Variants of a helical minibinder against an AP2 domain-containing protein

The target was an AP2 domain-containing protein from Comamonadaceae, possibly a single domain of it. Its binding site ran from an aromatic patch, set among strands and loops, to an arginine-rich stretch with exposed hydrophobic side chains. A 70-residue minibinder, two helices joined by a loop, lay across both regions.

Target sequence: MNGRYDPNVLEGLRRKLEASGRQPPHPSFKHIDFHPSWGAWRVQLPGICGSGITFFGFGDYGGPEAALIEAQFHRDEAYAKQGLDPYMRVRDRYTKQQRGALLSIQEITDPRRNNAQYVVGSWMVTVGGKARQVKVRRVFGRLRTREEAWEIVESAVRDGMAAEADRQRLEHEQPTQ

Starting binder sequence: GNYGDFESTLDRILDVEDEIMDIEEELQEVNQAMLESGKFDKENIKLFNDIKKELVIADKEWDELLERLQ

Modelled complex:
């Protein structure tokens, strides 16, 4: 799960949202900025969402935290009207998983990023008759623990390998025309 | 298909997704610090806005890379 609220903020928000029946908005600051002279959050919608600038004043919404939540709702509702999900990451599109014991998985420390640490796994797929390598990686020590990263990558590799095996089996039984 | 172009694009987009996650975390930390202190001063707002510029750049790169995958 990318983008997390502080646990204390999340608990207060959850209580208000449960009372109203709304789900919390994505906590990203995408399209949201702040200007000192406004005392407000500004949402600047992209052209695909119809363009527009809307201010969410701290005084109008009961403080900067509440104003931010409403700004985030406004942004997310605009995307939803277009049938878009700007937070759907490529790594999430390939999350089908299978467990297996013998996987190409390693833990790496990246000196390019101040020795950031991550787990990376890979497997092979066939696309249009050609072999391609698919990779999955998860940074840890920031948003997730090492154990969580290992579990996510392990599961993704196992599921990816199983899905590829099933796809190849079906192609042999029912060739495409 | 050009396997090298696809694989390198996939690797880059995953790295950019990690960068976006890091940038969003920094924005949350600065925002939370301002909320907890009650101080929306010029220096903290400038820090927030400078980091926000990096988010805009990363999101644009992400969009461009995603188009290449499709």
């Amino acid at each position: 799960m990318n983008g997390r609220y502080d646990p204390n903020v999340l608990e207060g928000l959850r209580r208000k949202l449960e009372a109203s029946g709304r789900q919390p908005p994505h906590p990203s600051f995408k399209h949201i900025d702040f200007h000192p002279s406004w005392g407000a959050w500004r949402v600047q919608l992209p052209g695909i969402c119809g363009s527009g600038i809307t201010f969410f004043g701290f005084g109008d919404y009961g403080g900067p935290e509440a104003a931010l939540i409403e700004a985030q709702f406004h942004r997310d509702e605009a995307y939803a009207k277009q049938g878009l999900d700007p937070y759907m990451r490529v790594r999430d599109r390939y999350t089908k998983q299978q467990r297996g014991a013998l996987l190409s998985i390693q833990e790496i420390t990246d000196p390019r990023r101040n020795n950031a640490q991550y787990v990376v796994g890979s497997w092979m797929v066939t696309v249009g008759g050609k072999a391609r390598q698919v990779k999955v990686r998860r940074v840890f020590g920031r948003l997730r623990t090492r154990e969580e990263a290992w579990e996510i990558v392990e599961s993704a590799v196992r599921d990816g390998m199983a899905a590829e095996a099933d796809r190849q089996r079906l192609e042999h039984e029912q060739p495409t025309q | 298909g050009n396997y090298g172009d696809f694989e390198s694009t996939l690797d880059r987009i995953l790295d950019v997704e990690d960068e976006i996650m890091d940038i969003e975390e920094e924005l949350q930390e600065v925002n939370q610090a301002m909320l907890e202190s009650g101080k929306f001063d010029k220096e903290n707002i400038k820090l927030f806005n400078d980091i926000k510029k990096e988010l805009v750049i990363a999101d644009k790169e992400w969009d461009e890379l995603l188009e290449r995958l499709q």

On the target, the aromatic patch included Phe29, Phe34, Trp41 and Phe58, while the basic stretch centred on Met88, Arg89, Val90 and Arg91. All structures and binding effects here were computed, and experiments would be needed to confirm them. Each variant was built on the working design, meaning the best one up to that point.

1. Relative to the starting design, Y3K with D18K made an about equivalent predicted binder. Both swaps lay in helix 1, where position 3 had no stable contact as either tyrosine or lysine. Binder Asp18 had formed a salt bridge with target Arg91, whereas Lys18 only grazed that arginine, and the binder shifted. The contacts did not explain why reversing the charge cost so little. Neither swap was kept.

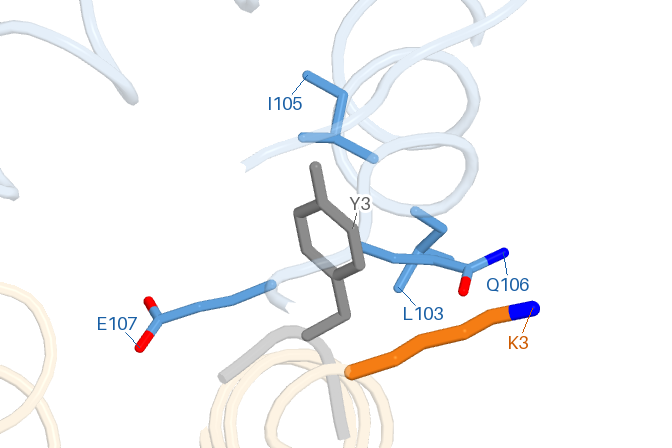
Y3K near target Leu103, Ile105, Gln106 and Glu107 (blue), with the old side chain gray, the new one orange and the old binder laid onto the new pose. Only one of the repeated predictions is pictured each time, with dashes for its possible hydrogen bonds; a bond that most other predictions lack is treated as absent in the text.

2. Let's talk about L66F. It greatly helped predicted binding. Near the end of helix 2, Leu66 had only brushed target Val90 and Arg93, while Phe66 settled against Met88 and Val90. The larger ring presumably covered hydrophobic surface that leucine could scarcely reach. As the binder repositioned, its Leu10 met target Tyr94 and its Asp11 paired with target Arg99. Binder Ile20 and Trp62 left target Arg89, and binder Arg12 came close to the like charge of target Arg112. This variant became the working design.

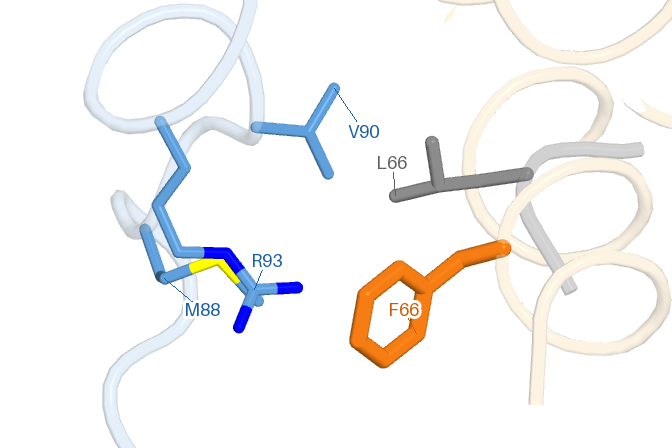
L66F with target Met88, Val90 and Arg93.

3. The variant carrying E24D and W62F probably bound far worse, going by the prediction. In helix 1, Glu24 had hydrogen-bonded to target Ser28 and the backbone of Phe29, and in helix 2, Trp62 had rested on target Met88. Both replacements were smaller and may have fallen short of those partners. However, the variant could not be placed reliably, and this pair alone could not apportion the blame. It was dropped.

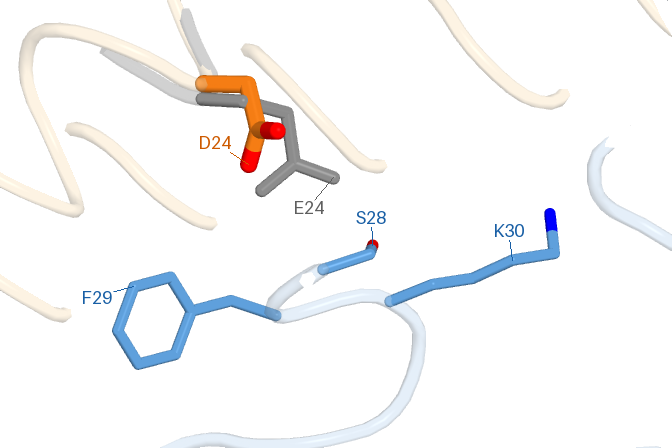
E24D with target Ser28, Phe29 and Lys30, the variant laid onto the earlier pose.

4. Relative to the working design, E54W made a far poorer predicted binder. Glu54, in helix 2, had lain against target Arg113 and formed salt bridges with Arg113 and Arg142. Tryptophan found no lasting partner, and in the altered pose binder Leu14 and Asp15 lost target Lys96. A bulky neutral ring was apparently no substitute for a carboxylate beside those arginines, and Glu54 stayed.

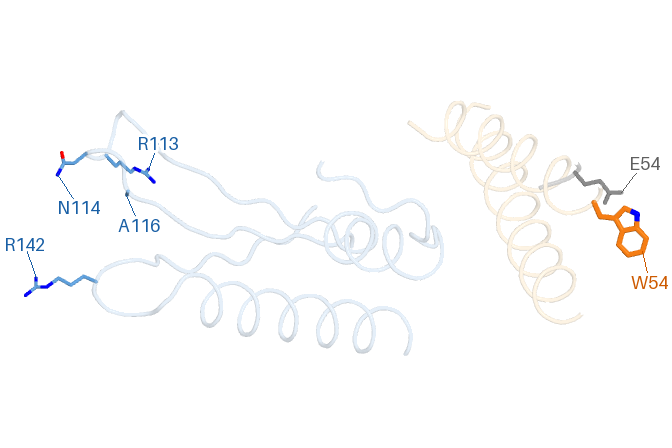
E54W with target Arg113, Asn114, Ala116 and Arg142.

5. Consider L14G, which badly hurt predicted binding. Leu14, in helix 1, had nestled against target Val90, Arg91 and Lys96, with a backbone hydrogen bond to Arg91. Glycine made only glancing contact with target Arg89 and Arg91. The binder moved, and although its Leu35 reached target Tyr5, its Asp15, Glu17 and Asp22 lost salt bridges. Removing the side chain likely took away a hydrophobic anchor and may also have loosened the helix. Leu14 was retained.

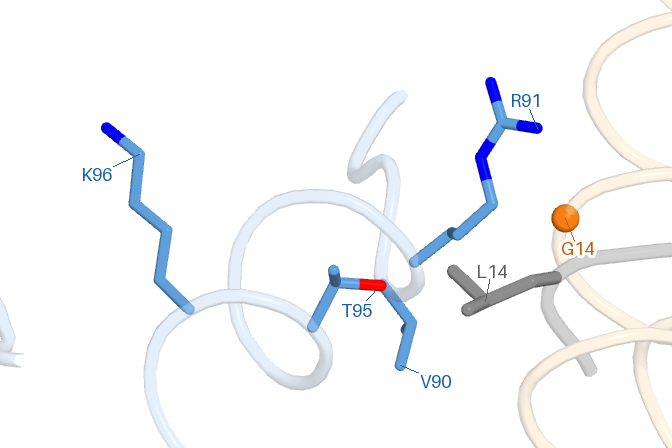
L14G with target Val90, Arg91, Thr95 and Lys96.

6. The variant with E24D alone was predicted to bind far worse. It yielded no trustworthy placement and was discarded, showing that this swap could account for the loss in variant 3 without help from W62F. Aspartate kept the charge but was one methylene shorter, which suggested that binder Glu24 needed its full reach to hydrogen-bond with target Ser28 and the Phe29 backbone.

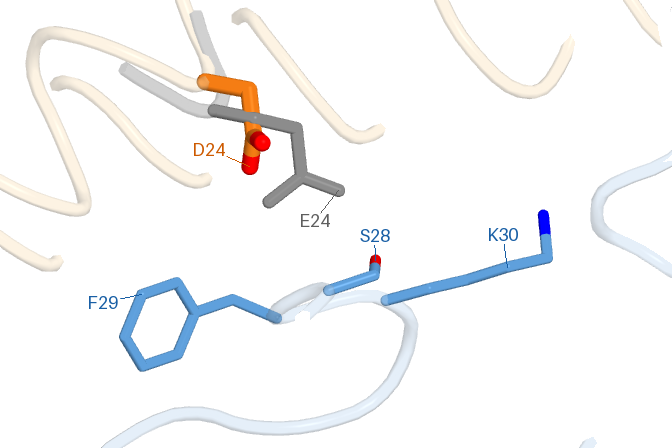
E24D superimposed on the earlier pose, beside target Ser28, Phe29 and Lys30.

7. Compared with the working design, F48W with W62F gave a much poorer binder in the model. In helix 2, Trp48 kept the same target neighbours as Phe48, namely Phe29, Asp33, Phe34 and Trp41, while position 62 moved from target Met88 to Val90. The binder resettled, gaining contacts with target Pro36 and the Ile32 backbone but losing others with Lys96 and Arg137. Extra bulk at 48, a smaller ring at 62, or both could have been responsible. Neither was carried forward.

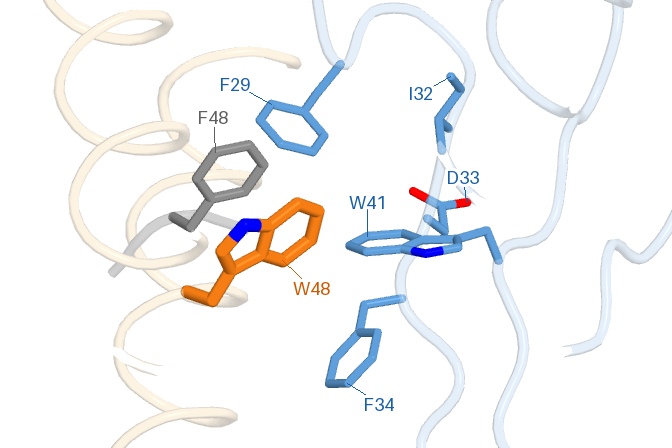
F48W with target Phe29, Ile32, Asp33, Phe34 and Trp41.

8. Let's turn to D18Q. It sharply weakened predicted binding and was not kept. In the working design, binder Asp18 had formed salt bridges with target Arg91 and Lys96, whereas neutral glutamine offered just a hydrogen bond to Arg91. Binder Asp11 also lost target Arg99, and binder Leu14 and Asp15 lost target Lys96. Since lysine had been tolerated here in variant 1, alongside Y3K, the acid's value probably depended on context, perhaps on the pose that followed L66F and brought Lys96 within reach.

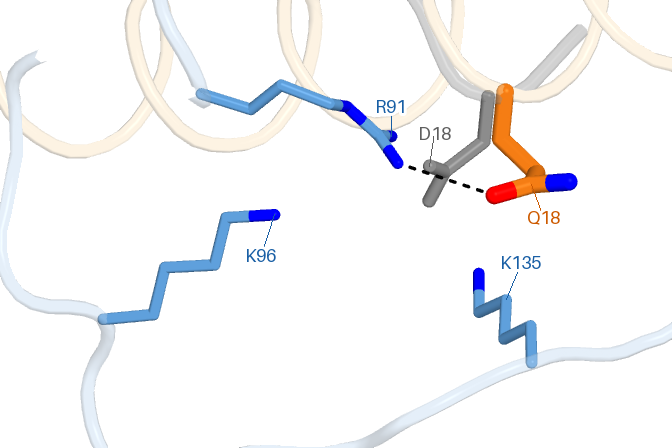
D18Q with target Arg91, Lys96 and Lys135.

9. The W62K variant was expected to bind far worse. Binder Trp62 had leaned on target Met88, one helical turn from binder Phe66, but with lysine there no dependable complex emerged. Trading a broad nonpolar ring for a positive charge plausibly suited neither the methionine nor the target arginines around it. Trp62 remained.

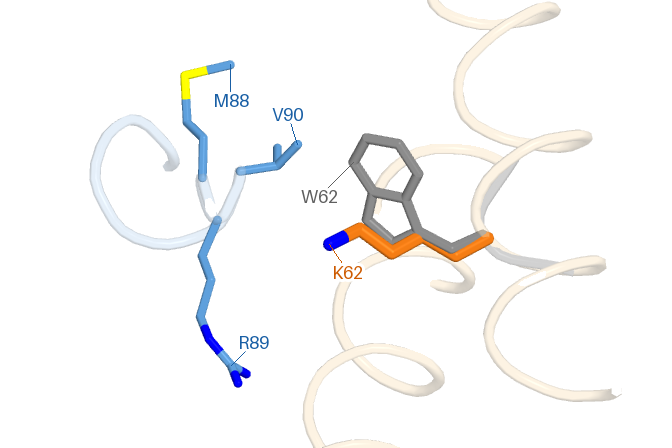
W62K with target Met88, Arg89 and Val90.

10. Relative to the working design, F40L made a much weaker predicted binder. From the loop between the helices, Phe40 had fitted against target Phe34, Phe58 and Pro64. Leucine left that cluster and merely skimmed target Asn2 and Pro36, while binder Phe48 and Asn49 lost contact with target Asp33. Hydrophobicity alone seemed insufficient here, with the ring's size and flat face likely mattering too. The swap was rejected.

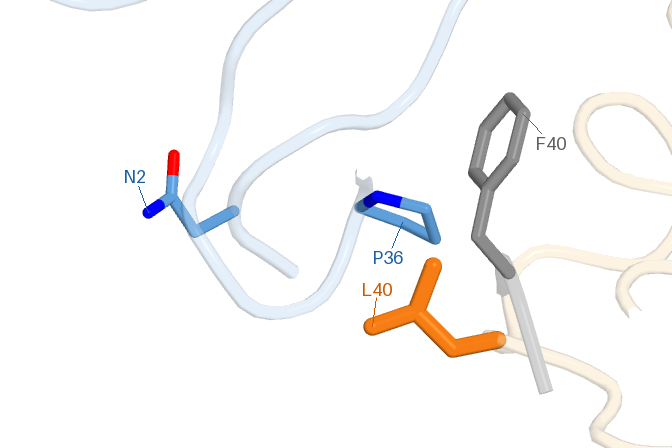
F40L with target Asn2 and Pro36, the old binder laid onto the new pose.

11. Take I51V, which hurt predicted binding. Ile51, in helix 2, had only a marginal contact with target Arg142, and valine had no consistent one. Nearby, binder Asn49 lost its contact with target Asp33 and its hydrogen bond to the Phe34 backbone, and binder Lys52 came away from target Ile32. The missing methyl group may have acted indirectly, by changing how this part of the helix sat. Ile51 was kept.

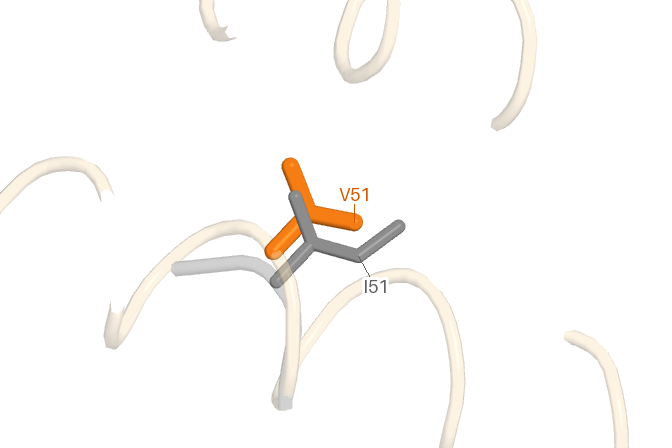
I51V, with the old binder laid onto the new pose and no target residue near enough to draw.

12. The E24N variant probably bound far worse, as computed. Its position on the target was left uncertain, and it was set aside. Asparagine could still form hydrogen bonds in principle, but it had neither the length nor the charge that binder Glu24 had presented to target Ser28 and Phe29. Given that aspartate had also failed, lost charge was unlikely to be the whole explanation.

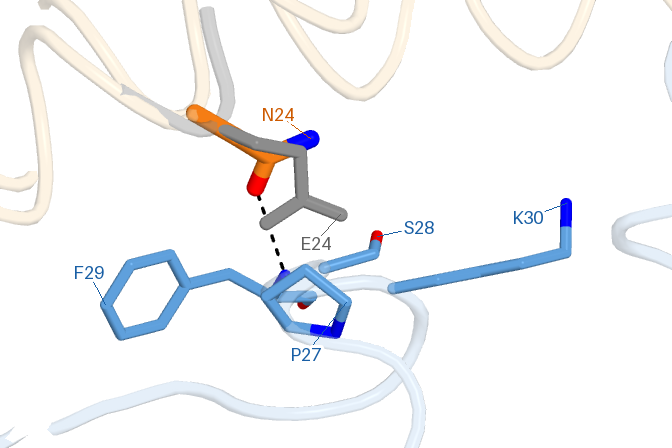
E24N with target Pro27, Ser28, Phe29 and Lys30.

13. Against the working design, E24S made a far poorer modelled binder. Again there was no reliable arrangement from which to read new contacts. Serine's hydroxyl was presumably too close to the helix to reach target Ser28 and the Phe29 backbone. Acid, amide and alcohol had now all failed at this position, and all were shorter than binder Glu24, which stayed.

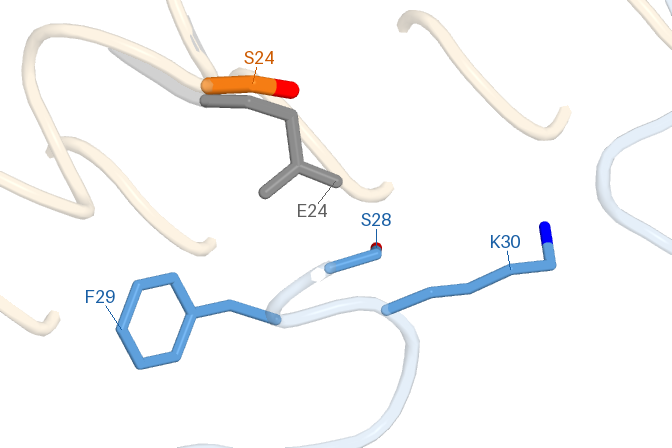
E24S with target Ser28, Phe29 and Lys30, the variant laid onto the earlier pose.

14. Let's look at L55F. It left predicted binding about unchanged. Leu55, in helix 2, had lightly touched target Phe29 and Lys30, and phenylalanine lay more fully against Lys30. With the accompanying shift, binder Glu17 pressed against target Arg91 and binder Arg12 moved away from target Arg112, but binder Asp22 lost target Arg137. Gains and losses may simply have cancelled, and the working design kept Leu55.

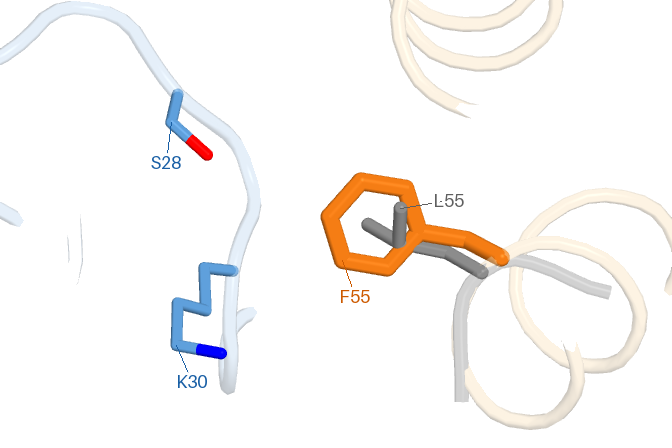
L55F with target Ser28 and Lys30, the old binder laid onto the new pose.

15. The variant with E29Y and K52H was predicted to bind better. In helix 1, Glu29 gave up a salt bridge to target Arg144, and tyrosine made no regular contact in its place. In helix 2, Lys52 had contacted target Phe29, Ile32 and Asp33 and hydrogen-bonded to the Phe29 backbone. His52 preserved all of that, adding contact with target His31 and a hydrogen bond to the Ile32 backbone. Elsewhere, binder Asp22 and Ile23 lost target Arg137 and Arg113, respectively. A compact polar ring plausibly suited the exposed backbone, but neither swap was tested alone, so the credit belonged to the pair. Both entered the working design.

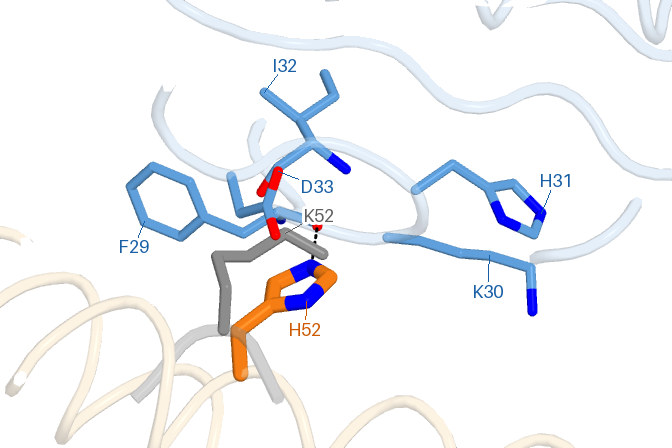
K52H with target Phe29, Lys30, His31, Ile32 and Asp33.

16. Relative to this new working design, D11Y with E17Q made a roughly equivalent predicted binder. In helix 1, Asp11 had paired with target Arg99, whereas Tyr11 just grazed target Lys96. Binder Gln17 lost glutamate's salt bridge and hydrogen bond to target Arg91, but still lay against Arg89 and Val90 and bonded to the Val90 backbone. As the pose adjusted, binder Trp62 gained target Arg89, while binder Leu14 and Asp18 lost contacts with target Arg91. The lost salt bridges appeared dispensable in this combination, though neither swap was adopted.

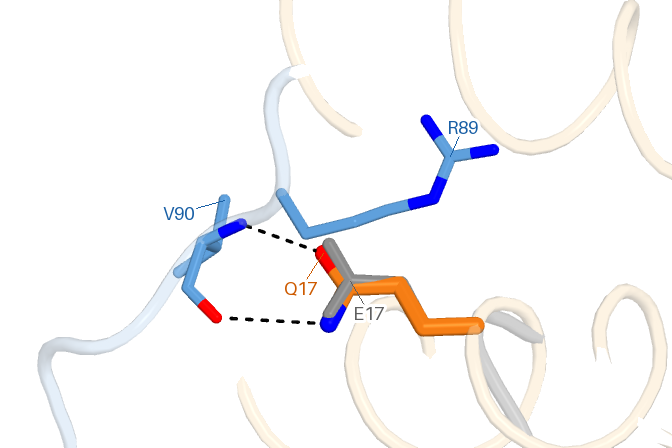
E17Q with target Arg89 and Val90, the old binder laid onto the new pose.

17. Let's talk about E17Y. It reduced predicted binding. Binder Tyr17 rested against target Arg89 and Arg91 in a changed pose, without glutamate's Val90 contact, its hydrogen bonds to the target backbone or its salt bridge. Because glutamine had been tolerated without that bridge, losing the hold on target Val90 seemed the likelier cause. Glu17 was retained.

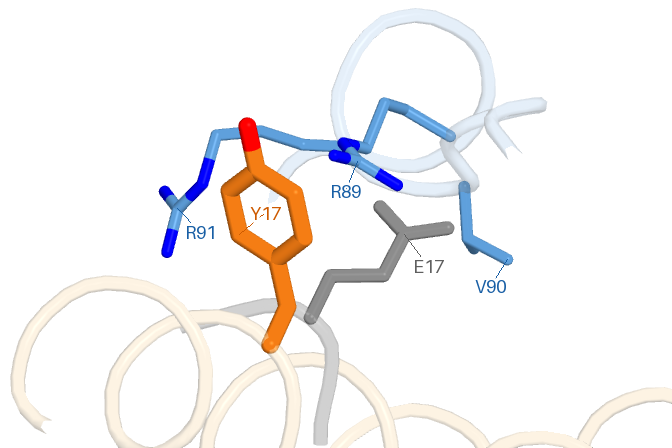
E17Y with target Arg89, Val90 and Arg91.

18. The variant combining E17N and Q28L probably bound worse, according to the model. Binder Asn17 contacted target Arg89 and Arg91 but, like tyrosine, missed Val90 and its backbone. Further along helix 1, Leu28 scarcely reached target Phe29, on which Gln28 had rested. The binder moved so that its Asp59 and Trp62 engaged target Arg89, while its Phe66 lost target Val90. This fitted a need for glutamate's or glutamine's length at position 17, although Q28L may have contributed. Both swaps were dropped.

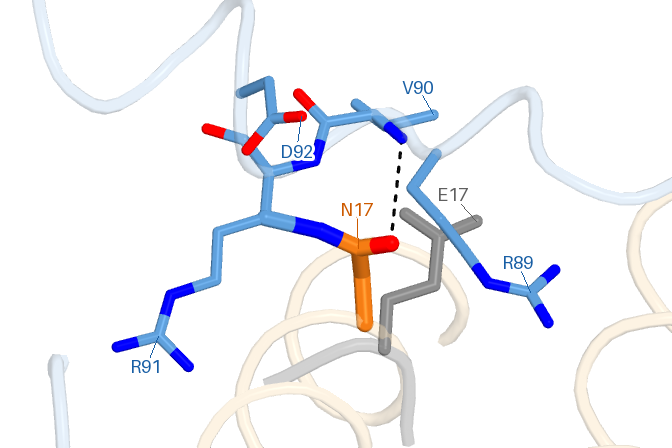
E17N with target Arg89, Val90, Arg91 and Asp92.

The best design overall was variant 15, carrying E29Y, K52H and L66F. It was predicted to bind far better than the start, and its interface was modelled with confidence.

Final binder sequence: GNYGDFESTLDRILDVEDEIMDIEEELQYVNQAMLESGKFDKENIKLFNDIHKELVIADKEWDELFERLQ

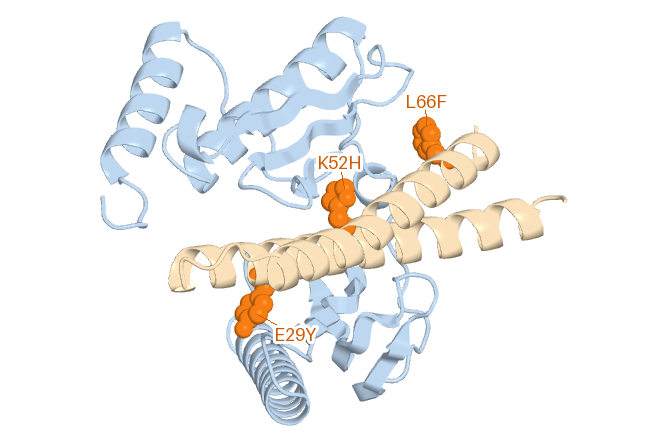
The whole final complex, with the target pale blue, the binder pale orange and the side chains that differ from the start as orange spheres.

Taken together, the predictions favored a binder with hydrophobic anchors at both ends of the site. Around target Met88, Val90 and Arg91, that meant leucine at binder position 14 and large aromatics at 62 and 66. Position 17 did best with a long polar side chain able to bond to the target's Val90 backbone. At the aromatic patch, binder Phe40 was preferred to leucine, and binder Phe48 lay against target Phe29, Phe34 and Trp41.

Between those anchors, the predictions favored hydrogen bonds to the target segment from Ser28 to Ile32, supplied by glutamate at binder position 24 and histidine at 52, the latter tested only with Tyr29. Acids at binder positions 18 and 54 were preferred when they faced clustered positive charges, although several other salt bridges could be spared. The changes to avoid were shortening binder Glu24, stripping or trimming its Leu14, Phe40 or Ile51, putting lysine at 62, and neutralizing an acid held between basic target residues.